# Shaping an antibody interface against a ferric uptake regulator

The target was a bacterial ferric uptake regulator, a Fur family protein that controls genes for iron handling. Its site lay mainly on helices near the N-terminus, with adjoining loops and strands, and the binder was an antibody Fv. Every structure and every effect on binding described here was computed by a predictive model, not measured.

Target sequence: MGIIKYKTKQQELLLSCFKAMQGRHFTAEDVSAYFQKKNISIGIATIYRQIEKFVAQGVVQKYFLGEQNAACFQYMGEECHKEVSHFHLKCEKCGTLIHLECHDLEKLSSHLMADHGFTLDPFRTVFYGLCKNCSHAANSL

Starting design: VH: QVKLVQSGAEVKKPGASVKVSCKASGYTELLNDVAWVRQAPGQGLEWIGEIAYSYGVTNYAQKFQGRATMTADTSTSTVYMELSSLRSEDTAVYYCARNDYFFDAIDVWGQGTTVTVSS VL: DIQMTQSPSSLSASVGDRVTITCQASQDDDDFENWYQQKPGKAPKLLIYYTDFLESGVPSRFSGSGSGTDYTFTISSLQPEDIATYYCQQDFFDTETFGGGTKVEIK

A model of the two together, with the target as the first chain:
């Protein structure tokens, strides 16, 4: 079984912040303020970029506060694995990454572990193919 | 496939401003973060900054703080970079590029926009 | 801003040679490095992400390694089509920084 090496220093810091805010909603500005108290400067665009990764994984839940407000977030913990697929599709034609929530891929992940002794790294597992639009465009030609 | 198509070449005088557009096509809902990188003739790549596309928030390299302004118009799938108070050393090819949040790498590049600053 | 020191600034090698390029970050902020290839008149192309993962379609003669502040990019057997300038890049907390580039030529 390979060692999964998915964490950057940025991701580790952000996860520690999310755990400290467990049970509360928070904004990217709250995350920035948390690190300012620790004399750690993280750019606000970087916070958003990394939070979206955690949202795609189900570790953080995103809530919209209305049309004019920034998104609000909540740490969901490691229990995200029960209901959310961590896999992505990459279209070979347009390059778009599509977030995939699919219980059948959870079954595949469990099968790989149980029958082949292999633990998937969902942060680095990407399925390559054609998205719906690129597949439809090819058929129209 | 996400494609980034930039506006055409610009010739400017010192002291003017330039605004380069970068229009995305394809599945733009995963654009996430757009970086701007420039390259002066015969020189290396220089990161100017980035914009979190859906949120409109920006990071700028210290060198460009105060002169560069990046904005996004999600209704037209277009990102803009404006550089003010131009000098001759701002002559460069300016690239927009997607910074992919899953791989933390710049994987899709625009064709580049040549900006020439001369008297 | 954080500096990336890339060495050498240029090199010449023969077809089939092993080529090694290094980058050193001024701070130990992150555990990975990206590598880009740029041919004359073209936009850069991502070759390697997260230090040692090859982008799709990149030949296996390209590889990367390193940790902390010290990273290495290797072409195991230089080919004529590998004439290009190569850049390292690190994603720091509030900025991203490219190395100065390494121009690779064939003798």
């Amino acid at each position: 079984m390979g060692i999964i090496k998915y964490k950057t220093k940025q991701q580790e810091l952000l996860l520690s912040c999310f755990k400290a805010m467990q049970g509360r909603h928070f904004t990217a500005e709250d995350v920035s303020a948390y690190f300012q108290k620790k004399n750690i400067s993280i750019g606000i665009a970087t916070i958003y970029r990394q939070i979206e990764k955690f949202v795609a994984q189900g570790v953080v839940q995103k809530y919209f506060l209305g049309e004019q407000n920034a998104a609000c977030f909540q740490y969901m913990g490691e229990e995200c694995h029960k209901e959310v697929s961590h896999f992505h599709l990459k279209c070979e034609k347009c390059g778009t990454l599509i977030h995939l929530e699919c219980h059948d891929l959870e079954k595949l992940s469990s099968h790989l572990m149980a029958d082949h002794g292999f633990t998937l790294d969902p942060f680095r597992t990407v399925f390559y193919g054609l998205c719906k639009n690129c597949s439809h465009a090819a058929n129209s030609l | 496939q996400v494609k980034l198509v930039q506006s055409g070449a610009e010739v400017k005088k010192p002291g003017a401003s330039v605004k380069v557009s970068c229009k995305a096509s394809g599945y733009t809902e995963l654009l996430n973060d757009v970086a701007w990188v420039r390259q002066a003739p015969g020189q290396g790549l220089e990161w100017i900054g980035e914009i979190a596309y859906s949120y409109g928030v920006t990071n700028y390299a210290q060198k460009f703080q105060g002169r560069a302004t990046m904005t996004a118009d999600t209704s037209t799938s277009t990102v803009y970079m404006e550089l003010s108070s131009l000098r001759s050393e701002d002559t460069a090819v300016y690239y927009c590029a997607r910074n992919d949040y899953f791989f933390d790498a710049i994987d899709v590049w625009g064709q580049g926009t040549t900006v020439t600053v001369s008297s | 801003d954080i500096q990336m020191t890339q060495s050498p600034s240029s090199l010449s090698a023969s077809v089939g040679d092993r080529v090694t390029i290094t980058c050193q970050a001024s701070q130990d902020d992150d555990d990975f490095e990206n590598w880009y290839q740029q041919k004359p008149g073209k936009a850069p192309k991502l070759l390697i992400y997260y230090t040692d993962f090859l982008e799709s379609g990149v030949p296996s003669r390209f590889s990367g390694s390193g940790s902390g502040t010290d990273y290495t990019f290797t072409i195991s057997s230089l080919q004529p089509e590998d004439i290009a300038t190569y850049y390292c890049q690190q994603d720091f907390f509030d900025t991203e920084t490219f190395g100065g580039g390494t121009k690779v030529e064939i003798k």

Residues were numbered sequentially along each chain, not by an antibody convention.

## Contacts across both chains

The first variant combined heavy-chain Y27D with light-chain F92Y. The tyrosine had rested on target C94 and T96, and the phenylalanine's backbone had hydrogen-bonded to target Q10. Predicted binding was essentially unchanged, and the pose was too uncertain to interpret. The starting design was kept.

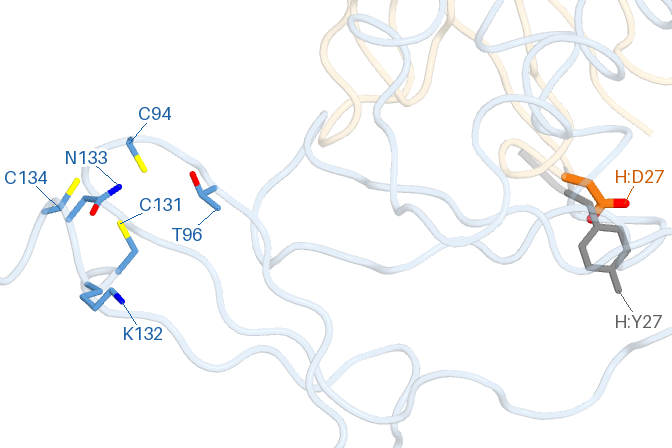
Heavy-chain Y27D is shown near target C94 and T96, with the old side chain gray, the new one orange and target residues blue. Throughout, dashed lines are the polar contacts of just the one model drawn; the discussion ignores those that don't recur across predictions.

Next came heavy-chain L30G with light-chain S56R. The leucine had touched target T96 and L97, while the serine had no regular partner. The pair was predicted to leave binding about the same and was set aside. Glycine lost the packing, whereas arginine formed a salt bridge with target E92 and lay against Y128, so the effects may have cancelled.

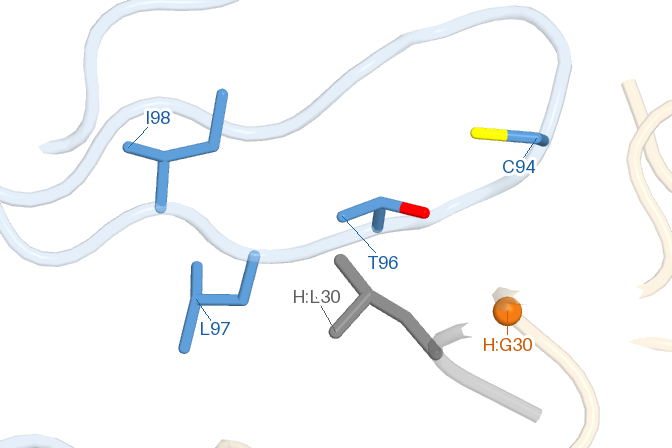
Heavy-chain L30G is shown beside target T96 and L97.

Heavy-chain T58E, at a position grazing target I44 and A45, accompanied light-chain F92Y/F93Y. Both phenylalanines had contacted target Q10, and F93 also met target K9, L13, I42 and T46. This variant was predicted to impair binding. No reliable pose emerged, though an added hydroxyl may have suited the nonpolar L13 and I42 poorly.

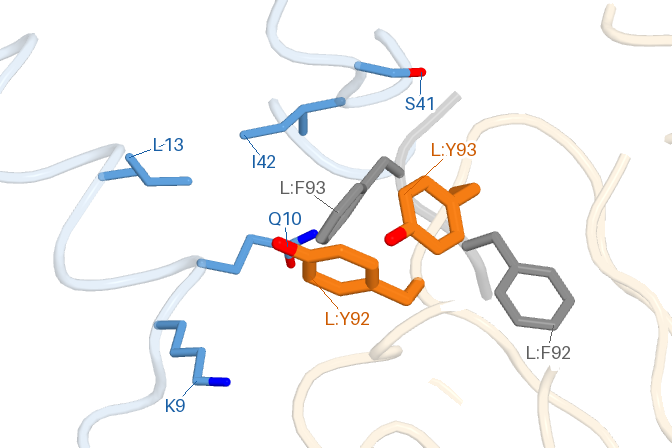
Light-chain F92Y/F93Y is shown with target K9, Q10, L13 and I42.

Heavy-chain L30F/Y55K/D104F changed the same leucine and two hydrogen-bonding residues. Y55 had rested on target Y48 and bonded to E52 and K62; D104 had formed salt bridges with target R49 and K53 and bonded to Q50. Binding was predicted to be impaired, with no dependable pose. Removing either polar network could have been responsible.

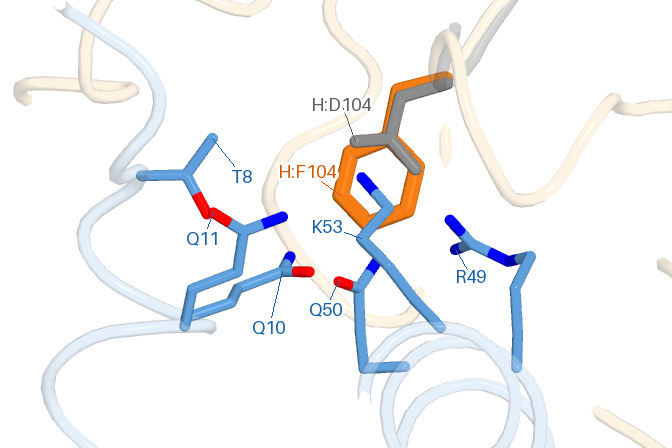
Heavy-chain D104F is shown among target R49, Q50 and K53.

## Around target R49 and heavy-chain CDR-H3

In heavy-chain D33N/N99V, both positions faced target R49: the aspartate had formed a salt bridge, and the asparagine had only brushed it. The pair was predicted to improve binding and became the best design so far. Both new side chains lay against R49, and N33 hydrogen-bonded to the backbone of target A45, although heavy-chain Y101 lost a backbone bond to target K53. With other acids already around R49, packing may have been worth more than another charge.

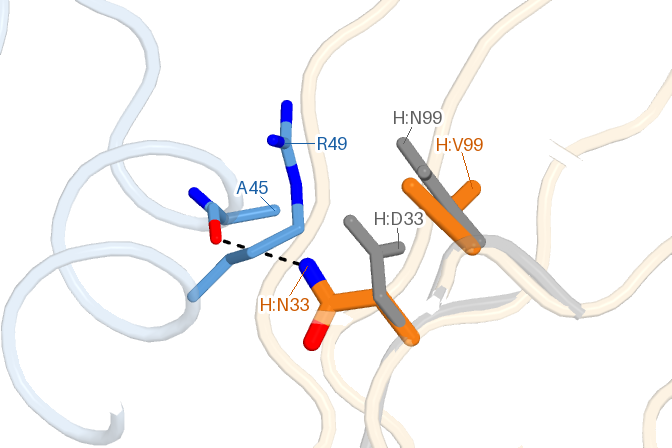
Heavy-chain D33N/N99V is shown with target A45 and R49.

On that background came heavy-chain V57T/F102I with light-chain D28S. V57 had touched target I44 and Y48, F102 had touched target A56 and V126, and D28 had formed a salt bridge with target K9. Little change in binding was predicted, and the variant was dropped. Threonine kept the packing, isoleucine shifted to target I3, and serine hardly reached K9, suggesting that this bridge was dispensable.

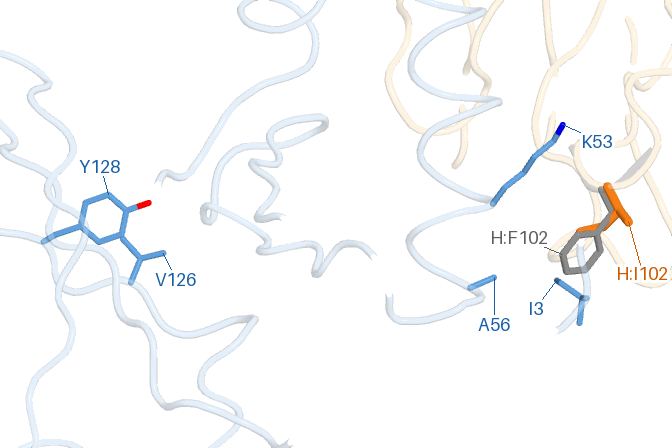
Heavy-chain F102I is shown with target I3, A56 and V126.

Heavy-chain V99A/F102H altered the residues lying on target R49 and on A56 and V126, while light-chain D29I replaced one skimming target K9. Together they were predicted to impair binding severely. The pose was uncertain, but alanine may have been too short to support R49.

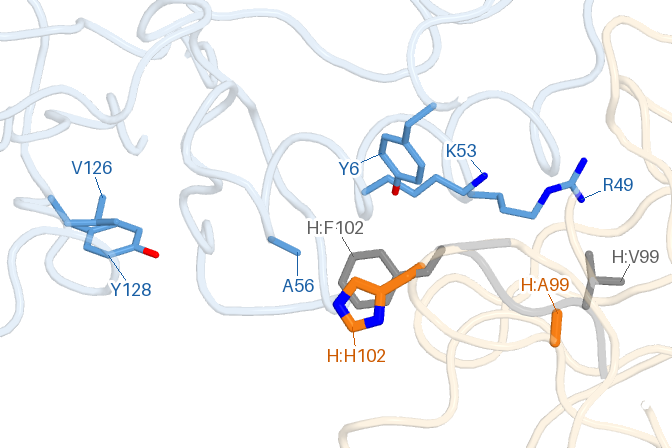
Heavy-chain V99A/F102H is shown near target R49, A56 and V126.

## Heavy-chain CDR-H2

Heavy-chain E50Q/Y55F removed a charge paired with target R49 and a hydroxyl bonded to target E52 and K62. Although both substitutions preserved shape, they were predicted to impair binding greatly, and no trustworthy pose resulted. At least one of these polar interactions probably mattered.

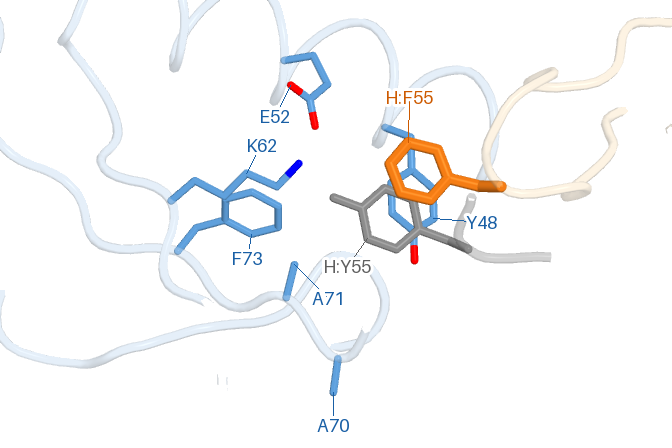
Heavy-chain Y55F is shown with target Y48, E52 and K62.

Heavy-chain A52M/F102Y enlarged the alanine against target A45 and added a hydroxyl to the ring by target A56 and V126. The prediction was impaired binding. New contacts could not be assigned, though methionine may have crowded the target helix.

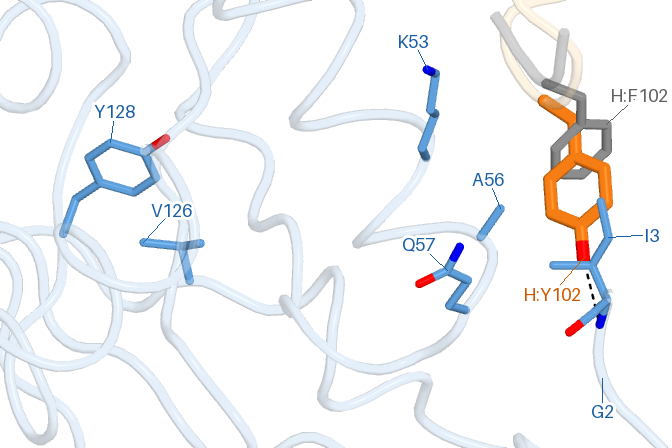
Heavy-chain F102Y is shown near target A56 and V126.

In heavy-chain S54L/V57A, the serine had lacked a stable contact and the valine had rested on target I44 and Y48. Predicted binding improved, making this the best design so far. L54 packed against target N69 and made a backbone hydrogen bond to it, while A57 kept the valine's partners. Elsewhere, heavy-chain Y101, F103 and D107 gained contacts with target H99, V126 and K90, respectively. The benefit could have come from reaching N69 or from this wider adjustment.

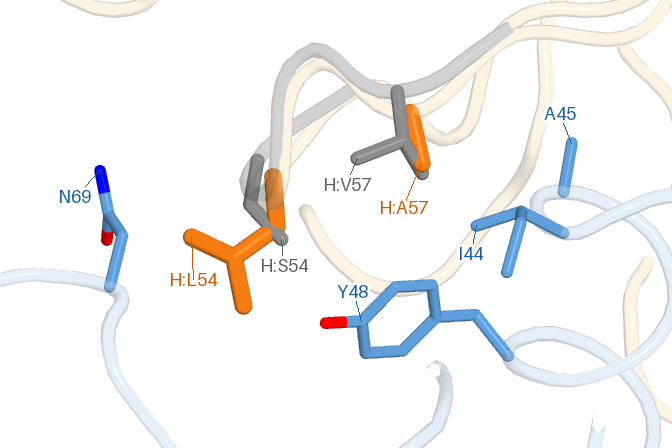
Heavy-chain S54L/V57A is shown with target I44, Y48 and N69.

## The heavy-chain framework and light-chain loops

Heavy-chain E29L/R98L replaced a glutamate with no consistent partner and a framework arginine bonded to the backbone of target G95. It was predicted to impair binding. Neither leucine engaged the target, and other contacts disappeared, including heavy-chain N33 against target R49. The substitutions may have disturbed neighboring loops.

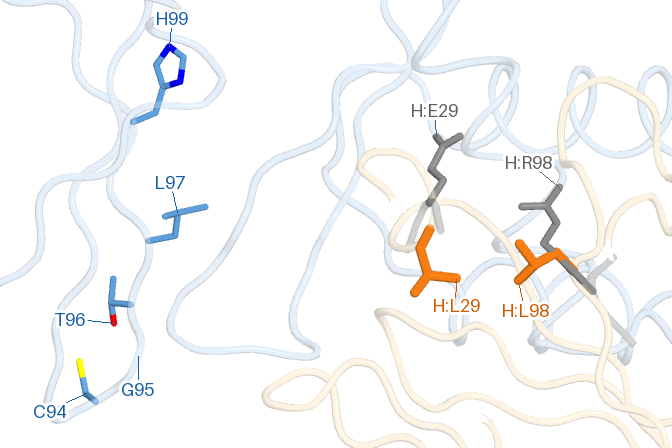
Heavy-chain E29L/R98L is shown near target G95, T96 and L97.

Heavy-chain N59F/F102Q was combined with light-chain F93T. N59 had hydrogen-bonded to target T46 and the A45 backbone, F102 now lay on target H88, L97 and F123, and F93 covered a patch including target Q10, L13 and I42. A large impairment of binding was predicted, without a clear pose. Lost hydrogen bonds, crowding at position 59 or reduced nonpolar cover could each have contributed.

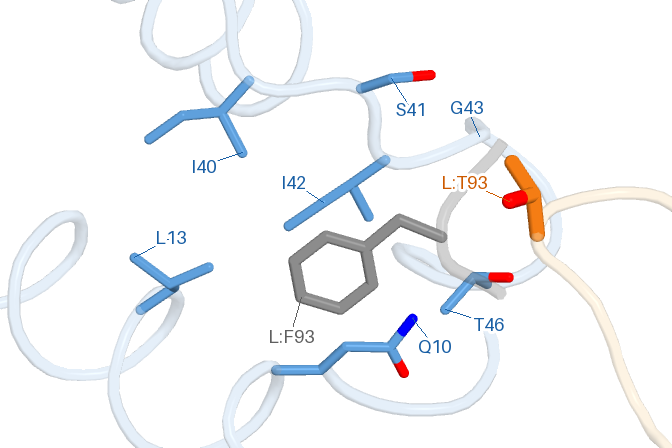
Light-chain F93T is shown with target Q10, L13 and I42.

Heavy-chain N33T changed the residue contacting target A45 and R49, while light-chain D52L/F53W changed a salt bridge and a packing contact with target R124. This combination was predicted to impair binding. Threonine scarcely reached its neighbors, leucine found no partner, and tryptophan moved to target K5. Gains elsewhere apparently did not offset the losses, which included the bond to the A45 backbone.

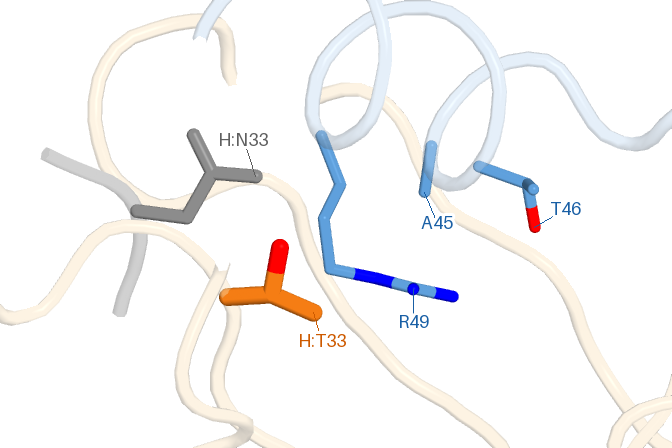
Heavy-chain N33T is shown beside target A45, T46 and R49.

Another variant joined heavy-chain F102N to light-chain F53K/E96M. F102 had lain on target H88, L97 and F123, F53 on target R124, and E96 had formed a salt bridge with target R49. It was predicted to improve binding and was carried forward. Yet asparagine made no lasting contact, and lysine and methionine only brushed target Y6 and R49, respectively. The heavy-chain contacts with target H99, V126 and K90 also vanished. The contacts did not explain the gain, although less crowding of acids around R49 was one possibility.

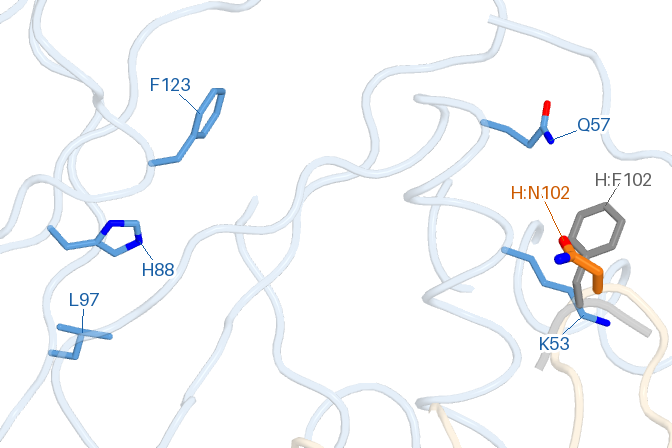
Heavy-chain F102N is shown with target H88, L97 and F123.

Heavy-chain L31T, at a position without a steady partner, was then paired with light-chain F93L, whose ring had touched target Q10, L13 and I42. Predicted binding stayed level, so neither was retained. Threonine reached target E52, while leucine kept Q10, I42 and the backbone bond to target T46. A nonaromatic hydrophobic residue therefore seemed tolerable here.

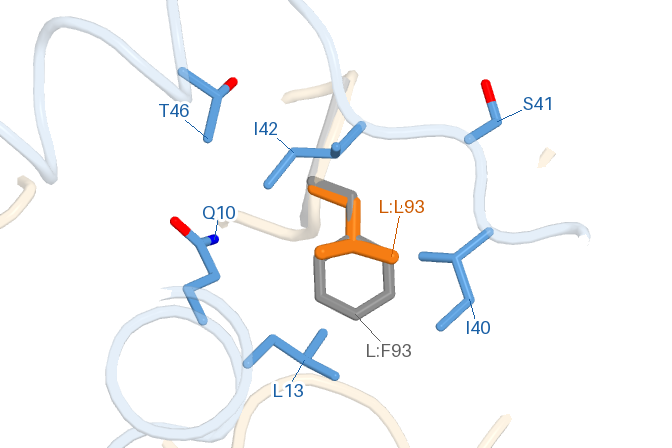
Light-chain F93L is shown with target Q10, I42 and T46.

Light-chain F32L/D91Y replaced a ring on target T8 and an aspartate with a salt bridge to target R49 and a backbone bond to Q10. The pair was predicted to impair binding sharply. Leucine still touched T8, and tyrosine packed against and hydrogen-bonded to R49, but heavy-chain V99 lost its hold on that arginine. A bulky neutral ring was probably a poor replacement for the charge.

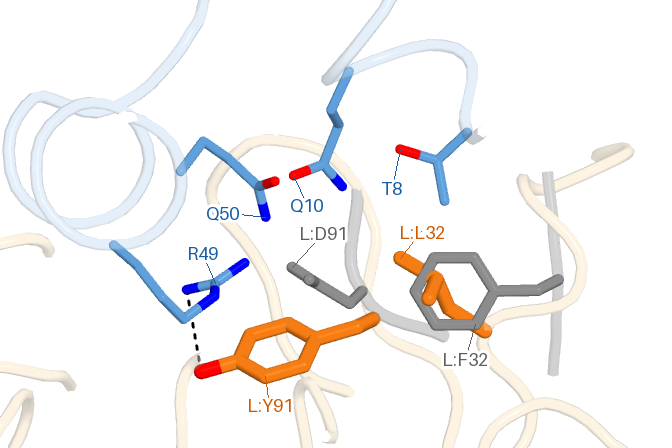
Light-chain F32L/D91Y is shown with target T8, Q10 and R49.

## The interface as a whole

The best design overall carried heavy-chain D33N/S54L/V57A/N99V/F102N and light-chain F53K/E96M. Together these were predicted to improve binding greatly over the start.

Final design: VH: QVKLVQSGAEVKKPGASVKVSCKASGYTELLNNVAWVRQAPGQGLEWIGEIAYLYGATNYAQKFQGRATMTADTSTSTVYMELSSLRSEDTAVYYCARVDYNFDAIDVWGQGTTVTVSS VL: DIQMTQSPSSLSASVGDRVTITCQASQDDDDFENWYQQKPGKAPKLLIYYTDKLESGVPSRFSGSGSGTDYTFTISSLQPEDIATYYCQQDFFDTMTFGGGTKVEIK

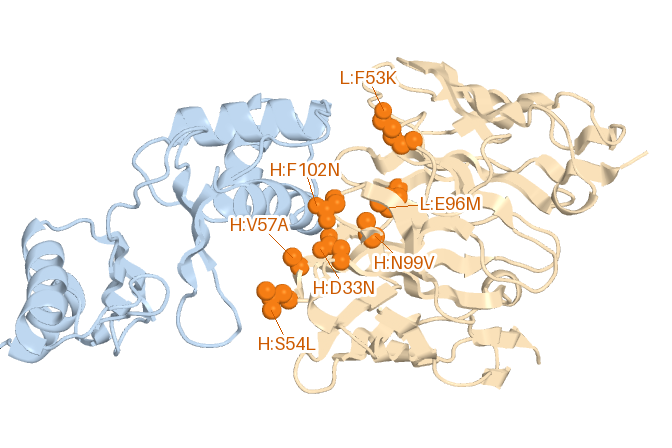
The final complex is shown with the target pale blue, the binder pale orange and side chains differing from the start as orange spheres.

Because substitutions came in groups, individual preferences remained inferences. The predictions favored surrounding target R49 with both charge and packing: acids at heavy-chain E50 and D104 and light-chain D91, alongside neutral heavy-chain N33, V99 and Y101. Acids at heavy-chain 33 and light-chain 96 appeared unnecessary.

Along the same target helix, they favored small residues at heavy-chain 52 and 57 and hydrogen bonding from heavy-chain Y55 and N59, with L54 reaching target N69 nearby. Light-chain 93 suited a sizeable nonpolar side chain against target Q10 and I42, whereas contacts with the target's C-terminal region seemed expendable. The changes to avoid, by these predictions, were neutralizing the three retained acids, removing the hydroxyl of heavy-chain Y55, adding bulk beside target A45 and making light-chain 93 more polar.